Student: The target is a DUF4375 domain-containing protein from Bacillaceae, possibly one domain of it: MGRLEFEDWEQRWKELFEKLEKEGYINLSSDERLWYNVRGFIDAINSGGIGSFYIDKWFENMNDTLDDLKKLEANNAIEMLNQVNELLPKGILLRDPDEISDVFANMDEQSEEFDEFLNELNEKFEEDIEDELETKLDEVVKRLLN

The starting antibody Fv, numbered sequentially along each chain, is: VH: QVQLQESGPGLVKPSETLSLTCTVSGGSVSNLDYAWGWIRQPPGKGLEWIGSIWNRFYRLYNPSLKSRVTISVDTSKNQFSLKMNSMTAADTAVYYCARITVVVVNPETGQVGLAFDYWGQGTLVTVSS VL: QSALTQPPSVSGAPGQRVAISCTGSSAIFLGGYGIHWYQQLPRTAPKLLIYGNSKRASGVPDRFSGSQSGTSASLVITGLQPEDEADYFCQSLDYDILAFVFGTGTKVTVL

The predicted pose of the binder on its target:
């Protein structure tokens, strides 16, 4: 069958958000958490590129998102995140996760090379990664719809 | 053993741009464990940090100099560079490049600091008409 | 601007003990970044001497020691030697503005 459409999963997604509000993130099932984190990853990149994932609250769940991508065997997405994570200043300058947007602004403001690096990652996401992720995510969402 | 060597002009005219290069040997400017910095010392005076670069892209500058300083990395030559615009006589100094490393301050709390563990020999830059 | 303040000079005879203070704002010390010390021999580049308040860099004799308490740090040289005649600078990081700060410097003279 084809890919899932918005109308196929919209109601279940609303139920996921209701569960988040009532019970909290920690109480999501493995498949629910995976859906939440991977959908957040895809949507952040599509709305503003890979930098948006780091600036938005999705970064708070980075380790869980990496684990969820491992469950999908999404090695290219994992490598994409690792390439950016290696460039973050080592511990002393990231004292508070809320400062991550300032770090990105610093690097982007002062380097066309950094912009080009992120743009290359965004192009690879569009060409090689997004469709694989959406297809693999659909299989997880189908389990949740049943 | 890491070694650093400054190169560039010893004489700069007022209002012109200083351009210095630091060549790194025995190590890599691309090593993500380290940052790279520029420090200056006016004759007979103390040390003043100019700026530093981390991981090719993350830059911190002395706020008093920020408007006229640029630090960059050339990985193919294993070098990092300083440009400083609008030089004046007050900018006459010995200019040093240095490597910055993370050091443990308190292992029980995980507190760390930043120190300059290797320095170049320094190069005198005179700003004169 | 925010500064680490050191005495301009200290002196001692060979074999004596000298101490160099380094004092600054609580923001520098409460950041937990530690105080690091550099020796600058005449006409040479600075060299890392002490890091993390008290740890000696490689090759530094144990007559050099450092400590930190409150908003003050100290470098102590025991058994003062003629080759210890140099300028000494402390250094840390200002937490609020993420700027490296060097002390005002101390000339050690061996009599």
């Amino acid at each position: 069958m084809g890919r899932l459409e918005f109308e196929d999963w919209e109601q279940r997604w609303k139920e996921l958000f209701e569960k988040l509000e009532k019970e909290g993130y920690i109480n999501l099932s493995s498949d629910e958490r995976l859906w939440y984190n991977v959908r957040g990853f895809i949507d952040a990149i599509n709305s503003g590129g890979i930098g948006s994932f780091y600036i938005d609250k999705w970064f708070e769940n980075m380790n869980d998102t990496l684990d969820d991508l491992k469950k999908l065997e999404a090695n290219n997405a994992i490598e994409m995140l690792n390439q950016v994570n290696e460039l973050l200043p080592k511990g002393i300058l990231l004292r508070d996760p809320d400062e991550i947007s300032d770090v990105f602004a610093n690097m982007d403001e002062q380097s066309e090379e950094f912009d080009e690096f992120l743009n290359e990652l965004n192009e690879k996401f569009e060409e090689d990664i997004e469709d694989e992720l959406e297809t693999k995510l659909d299989e997880v969402v189908k389990r949740l719809l049943n | 053993q890491v070694q650093l060597q400054e190169s560039g002009p010893g004489l700069v005219k007022p209002s012109e741009t200083l351009s210095l290069t630091c060549t790194v040997s025995g190590g890599s400017v691309s090593n993500l464990d380290y940052a790279w910095g520029w420090i200056r010392q006016p004759p007979g005076k103390g040390l003043e940090w100019i700026g530093s670069i981390w991981n090719r892209f993350y830059r911190l500058y002395n706020p008093s100099l920020k408007s006229r300083v640029t630090i960059s990395v050339d990985t193919s030559k294993n070098q990092f560079s300083l440009k400083m615009n609008s030089m004046t006589a007050a900018d006459t100094a010995v200019y040093y490049c240095a490597r910055i490393t993370v050091v443990v301050v308190n292992p029980e709390t995980g507190q760390v600091g930043l120190a300059f563990d290797y320095w170049g020999q320094g190069t005198l830059v005179t700003v004169s008409s | 601007q925010s500064a680490l303040t050191q005495p301009p000079s200290v002196s001692g005879a060979p074999g004596q003990r000298v101490a160099i203070s380094c004092t600054g704002s609580s923001a520098i010390f409460l950041g937990g970044y530690g105080i690091h010390w550099y020796q600058q021999l005449p006409r040479t580049a600075p060299k890392l001497l002490i890091y993390g308040n008290s740890k000696r860099a490689s090759g530094v004799p144990d007559r050099f020691s450092g400590s930190q308490s409150g908003t003050s740090a100290s470098l102590v040289i025991t058994g003062l030697q003629p080759e210890d005649e140099a300028d000494y600078f402390c250094q840390s990081l200002d937490y609020d503005i993420l700027a490296f700060v060097f002390g005002t410097g101390t000339k050690v003279t061996v009599l």

What is the site like?

Tutor: Every structure and binding outcome here comes from computation rather than experiment. The target offers a loop, including Pro89, Lys90, Ile92, Leu93 and Arg95, beside helices carrying hydrophobic Leu87, Val103, Met107 and Phe114. In CDR-H2, heavy-chain Phe57 and Tyr58 lie against these helices, while the light chain meets the loop.

Student: What does heavy-chain Tyr58→Leu + Leu60→Val + light-chain Leu98→Glu do?

Tutor: It ranks far worse than the start. All three original side chains touch target Leu93, and the variant has no reliable pose. Shrinking two and charging the third may spoil that hydrophobic contact, but this trial cannot separate their effects.

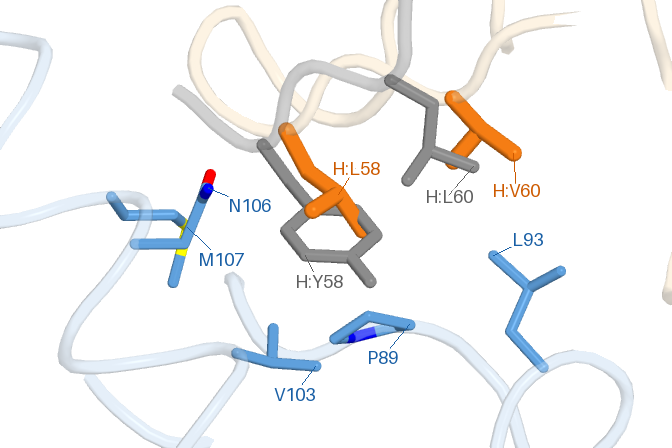
Heavy-chain Tyr58→Leu + Leu60→Val near target Pro89, Leu93 and Met107, with old side chains gray, new ones orange and target residues blue. Only one of the repeated predictions is pictured each time, with dashes for its possible hydrogen bonds; the text counts only contacts that most of the models share.

Student: And heavy-chain Leu32→Phe + Tyr58→Leu + light-chain Leu93→Phe?

Tutor: This ranks better and becomes the running best. The pose shifts, and light-chain Phe93 rests against target Ile92, which leucine only grazes. Heavy-chain Phe32 leaves target Glu86 and brushes Lys90, while heavy-chain Leu58 keeps tyrosine's partners except target Leu93. Heavy-chain Trp54 gains target Pro89 and Ile92. Closer hydrophobic packing may help, but no single change earns the credit.

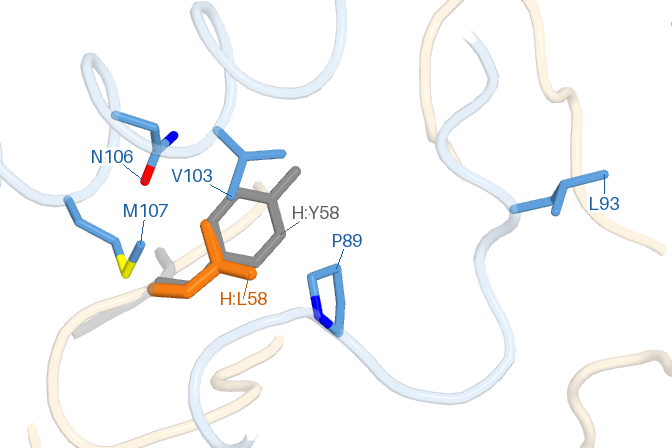
Heavy-chain Tyr58→Leu beside target Pro89, Leu93, Val103 and Met107.

Student: From there, what about heavy-chain Leu58→Ala + light-chain Tyr33→Arg + Phe93→Leu?

Tutor: The combination is predicted to diminish binding sharply. No dependable pose emerges. Alanine probably underfills the patch around target Val103, while arginine replaces a tyrosine that lies against target Ile92 and hydrogen-bonds to the target's Leu93 backbone. Either could contribute.

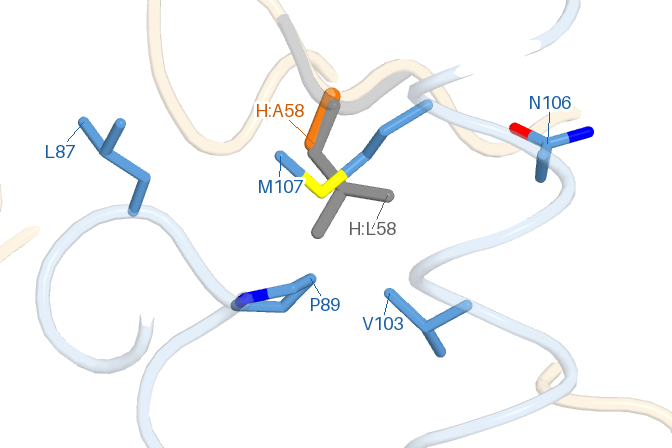
Heavy-chain Leu58→Ala near target Pro89, Val103 and Met107.

Student: How does heavy-chain Phe57→Tyr fare?

Tutor: It ranks worse. The ring keeps target Leu87, Met107, Glu113 and Phe114 but loses Phe117, and neighboring binder residues give up some packing. The added hydroxyl may fit poorly in this largely hydrophobic space.

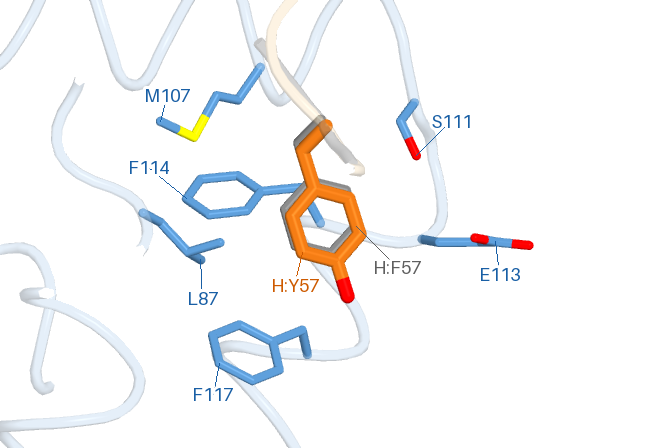
Heavy-chain Phe57→Tyr among target Leu87, Met107, Phe114 and Phe117.

Student: What happens with heavy-chain Phe32→Tyr + Asp33→Met + light-chain Tyr33→Met?

Tutor: That trial ranks far worse, and its pose is uncertain. Methionine can reproduce neither the salt bridge from heavy-chain Asp33 to target Lys90 nor the hydrogen bond from light-chain Tyr33. Removing both plausibly loosens the modelled grip on the loop.

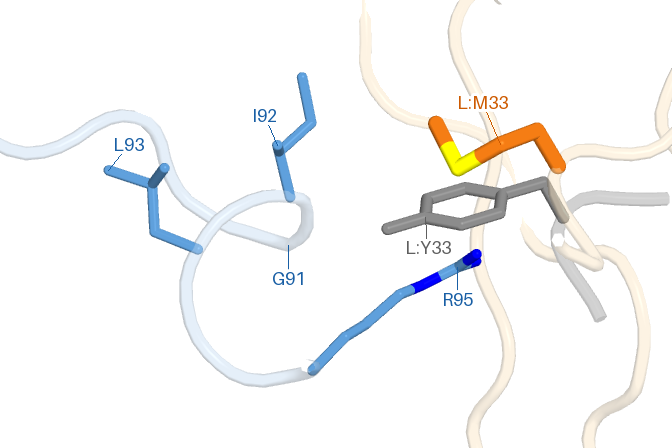
Light-chain Tyr33→Met beside target Gly91, Ile92 and Leu93.

Student: And heavy-chain Asn55→Ser?

Tutor: Serine is predicted to boost binding and joins the running best. Like asparagine, it touches target Leu87 and hydrogen-bonds to its backbone. Nearby, heavy-chain Phe57 gains target Ser111, so the shorter side chain may let CDR-H2 settle more closely.

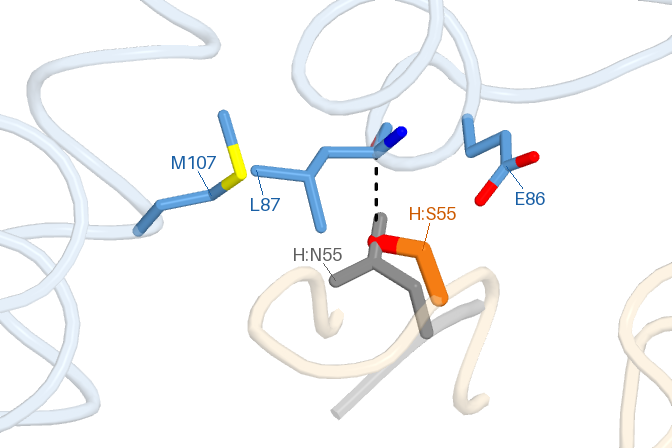
Heavy-chain Asn55→Ser beside target Glu86, Leu87 and Met107.

Student: What does light-chain Tyr33→Thr do?

Tutor: It ranks far worse. Tyrosine reaches from CDR-L1 to target Ile92 and the Leu93 backbone, whereas threonine makes no lasting contact. It also has a hydroxyl, but is probably too short to span the gap. A salt bridge appearing between heavy-chain Lys66 and target Glu109 does not compensate.

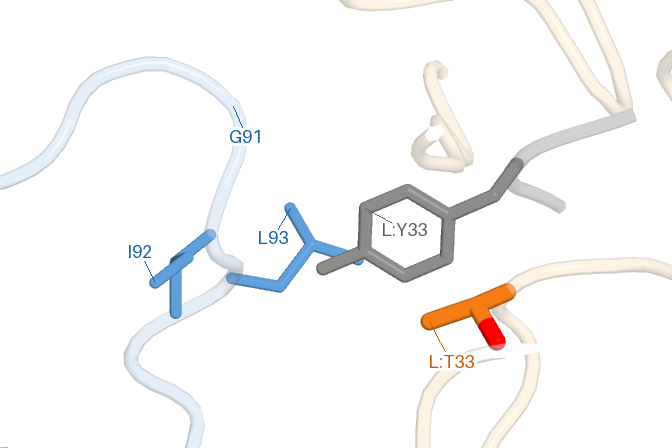
Light-chain Tyr33→Thr near target Gly91, Ile92 and Leu93.

Student: How about heavy-chain Ser55→Arg + light-chain Tyr95→Arg + Asp96→Ser?

Tutor: Together they are predicted to diminish binding greatly, leaving no trustworthy pose. In the running best, light-chain Tyr95 lies against target Arg95, and light-chain Asp96 forms a salt bridge with it. Removing the negative charge and adding a positive one may turn attraction into repulsion. Heavy-chain Arg55 could also crowd target Leu87.

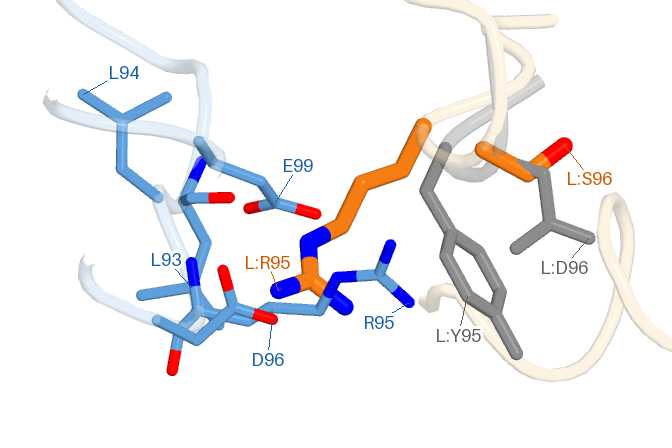
Light-chain Tyr95→Arg + Asp96→Ser, overlaid on the earlier pose, near target Arg95, Asp96 and Glu99.

Student: And heavy-chain Phe57→Asn?

Tutor: This ranks far worse. Phenylalanine nestles among target Leu87, Met107, Phe114 and Phe117, while the variant cannot be placed with confidence. A small polar amide presumably cannot fill that space, suggesting the ring is an anchor.

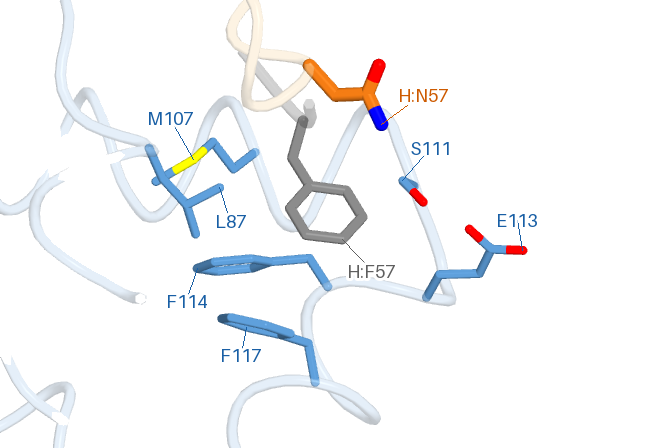
Heavy-chain Phe57→Asn, overlaid on the earlier pose, among target Leu87, Met107 and Phe114.

Student: What comes of heavy-chain Arg56→Lys + Phe57→Trp + Leu114→Ile?

Tutor: The set ranks far worse. Lysine rests on target Leu87, and tryptophan keeps phenylalanine's partners while adding hydrogen bonds to target Ser111 and Glu113. Isoleucine meets target Ile92 instead of Gly91. Packing against target Pro89 and Gln110 thins elsewhere, but the contacts do not explain so large a drop.

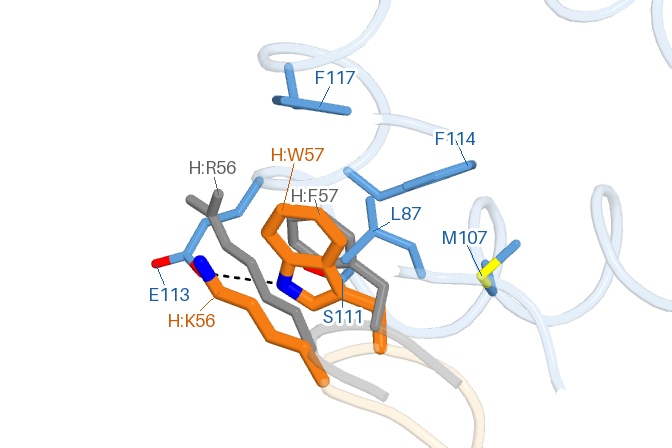
Heavy-chain Phe57→Trp + Arg56→Lys near target Leu87, Ser111 and Glu113.

Student: What about light-chain Phe93→Leu alone?

Tutor: It ranks about the same, so phenylalanine stays. Either CDR-L3 side chain packs against target Ile92, suggesting that this contact needs no aromatic ring in the present design.

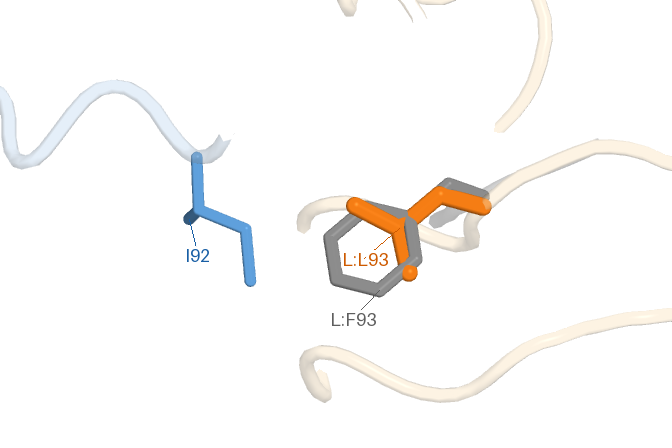
Light-chain Phe93→Leu beside target Ile92.

Student: And heavy-chain Leu58→Asn?

Tutor: Asparagine is predicted to diminish binding substantially. It keeps target Pro89 and Met107 but loses Val103 and Asn106. Since it is close to leucine in size, its polarity is the likelier problem on this mostly nonpolar surface.

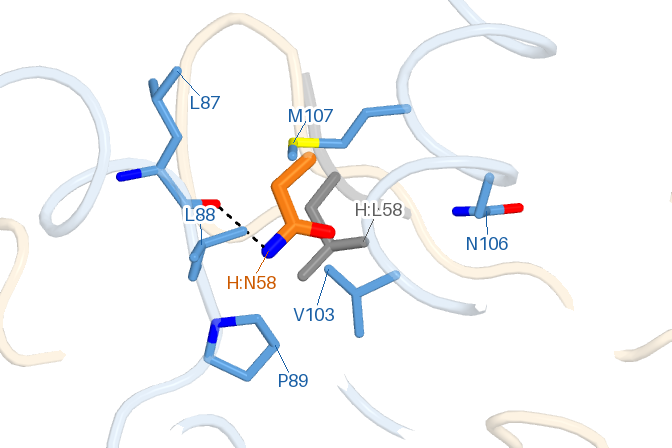
Heavy-chain Leu58→Asn near target Pro89, Val103, Asn106 and Met107.

Student: How does heavy-chain Ser55→Asn + Phe57→Tyr + light-chain Ile35→Val compare?

Tutor: It ranks far worse. Asparagine keeps the backbone hydrogen bond to target Leu87 but not the packing, and tyrosine loses target Ser111 and Phe117. Neither residue at light-chain position 35 consistently touches the target. Both heavy-chain choices rank worse in the single-change comparisons, so their costs may add up.

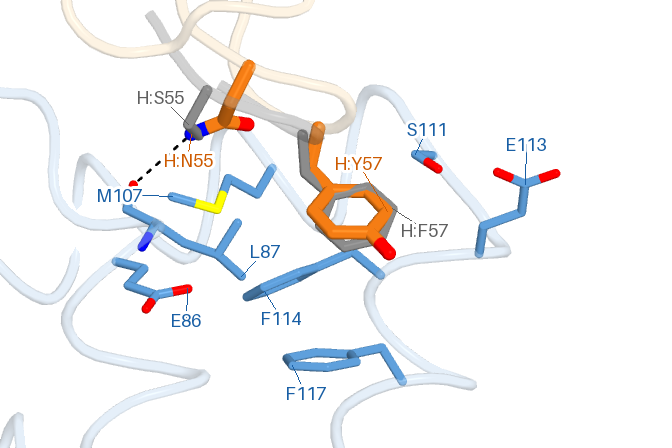
Heavy-chain Phe57→Tyr + Ser55→Asn near target Leu87, Ser111 and Phe117.

Student: What does heavy-chain Trp54→Phe do?

Tutor: This change ranks worse. The smaller ring still touches target Pro89 and Ile92, but heavy-chain Phe57 loses target Ser111, and the backbone of heavy-chain Arg59 loses its hydrogen bond to target Asn106. Tryptophan's bulk may help position the rest of CDR-H2.

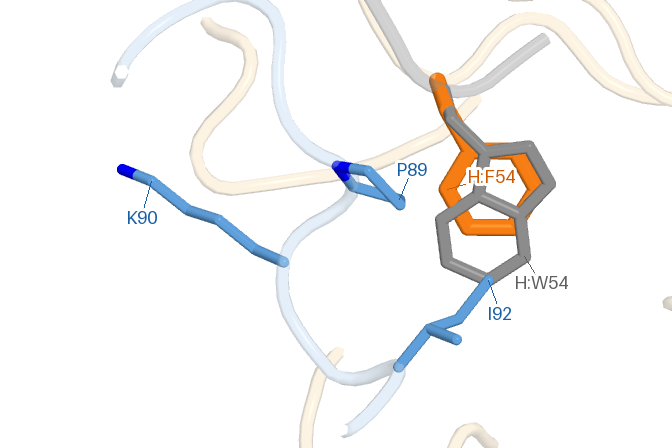
Heavy-chain Trp54→Phe beside target Pro89, Lys90 and Ile92.

Student: And heavy-chain Leu58→Tyr?

Tutor: Restoring tyrosine ranks better and is carried forward. It shares leucine's partners, target Pro89, Val103, Asn106 and Met107, so the differences lie elsewhere. Heavy-chain Phe32 reaches target Glu86, heavy-chain Trp54 hydrogen-bonds to the target's Lys90 backbone, and heavy-chain Ser55 moves its bond from the backbone of target Leu87 to that of Glu86. The larger ring may seat the binder more favorably, although heavy-chain Phe57 loses target Phe117.

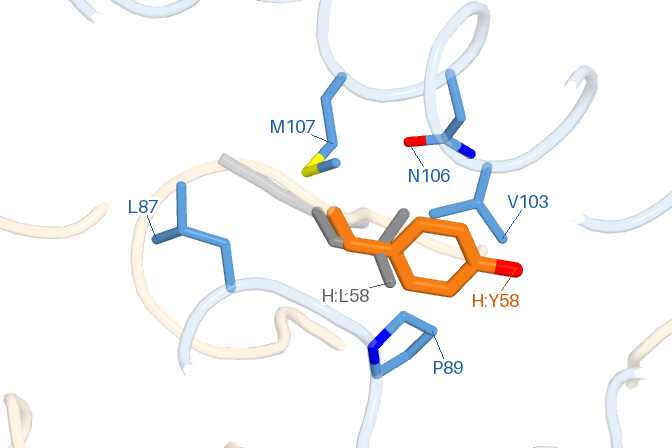
Heavy-chain Leu58→Tyr among target Pro89, Val103, Asn106 and Met107.

Student: What about heavy-chain Asp33→Trp?

Tutor: It is predicted to diminish binding. This CDR-H1 position trades its salt bridge with target Lys90 for packing, and heavy-chain Trp54 loses its hydrogen bond to that lysine's backbone. A complementary charge seems more useful here than a large ring.

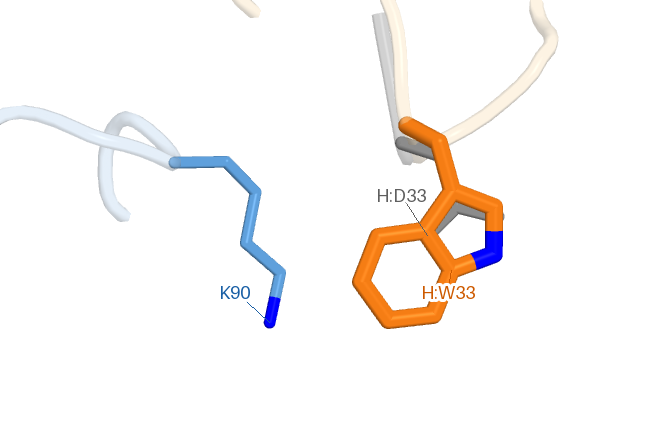
Heavy-chain Asp33→Trp beside target Lys90.

Student: Which design is best overall?

Tutor: The one carrying heavy-chain Leu32→Phe + Asn55→Ser + light-chain Leu93→Phe, with heavy-chain Tyr58 restored. It ranks far better than the start, and its predicted interface is confident.

Its sequence is: VH: QVQLQESGPGLVKPSETLSLTCTVSGGSVSNFDYAWGWIRQPPGKGLEWIGSIWSRFYRLYNPSLKSRVTISVDTSKNQFSLKMNSMTAADTAVYYCARITVVVVNPETGQVGLAFDYWGQGTLVTVSS VL: QSALTQPPSVSGAPGQRVAISCTGSSAIFLGGYGIHWYQQLPRTAPKLLIYGNSKRASGVPDRFSGSQSGTSASLVITGLQPEDEADYFCQSFDYDILAFVFGTGTKVTVL

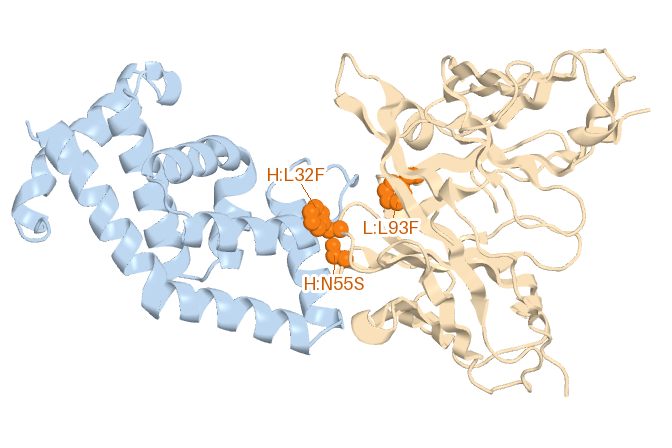
The whole final complex, with the target pale blue, the binder pale orange and side chains that differ from the start as orange spheres.

Student: So what does this target want from a binder?

Tutor: The predictions favor an aromatic core in CDR-H2: heavy-chain Phe57 against target Leu87, Met107 and Phe114, heavy-chain Tyr58 over target Pro89 and Val103, and heavy-chain Trp54 along the target loop. Leucine is workable at heavy-chain position 58, though tyrosine ranks better. Beside these rings, small heavy-chain Ser55 is preferred to asparagine for bonding to the target backbone.

Around that core, they favor negatively charged heavy-chain Asp33 facing target Lys90, and the long reach of light-chain Tyr33 to the target's Leu93 backbone. Light-chain position 93 accepts either phenylalanine or leucine against target Ile92. Support for heavy-chain Phe32 and light-chain Tyr95 and Asp96 is less direct, coming only from combined changes.

The predictions argue against small polar residues at heavy-chain positions 57 and 58, even an added hydroxyl on heavy-chain Phe57, and smaller replacements for heavy-chain Trp54 or light-chain Tyr33. Positive charge near target Arg95 is probably also best avoided.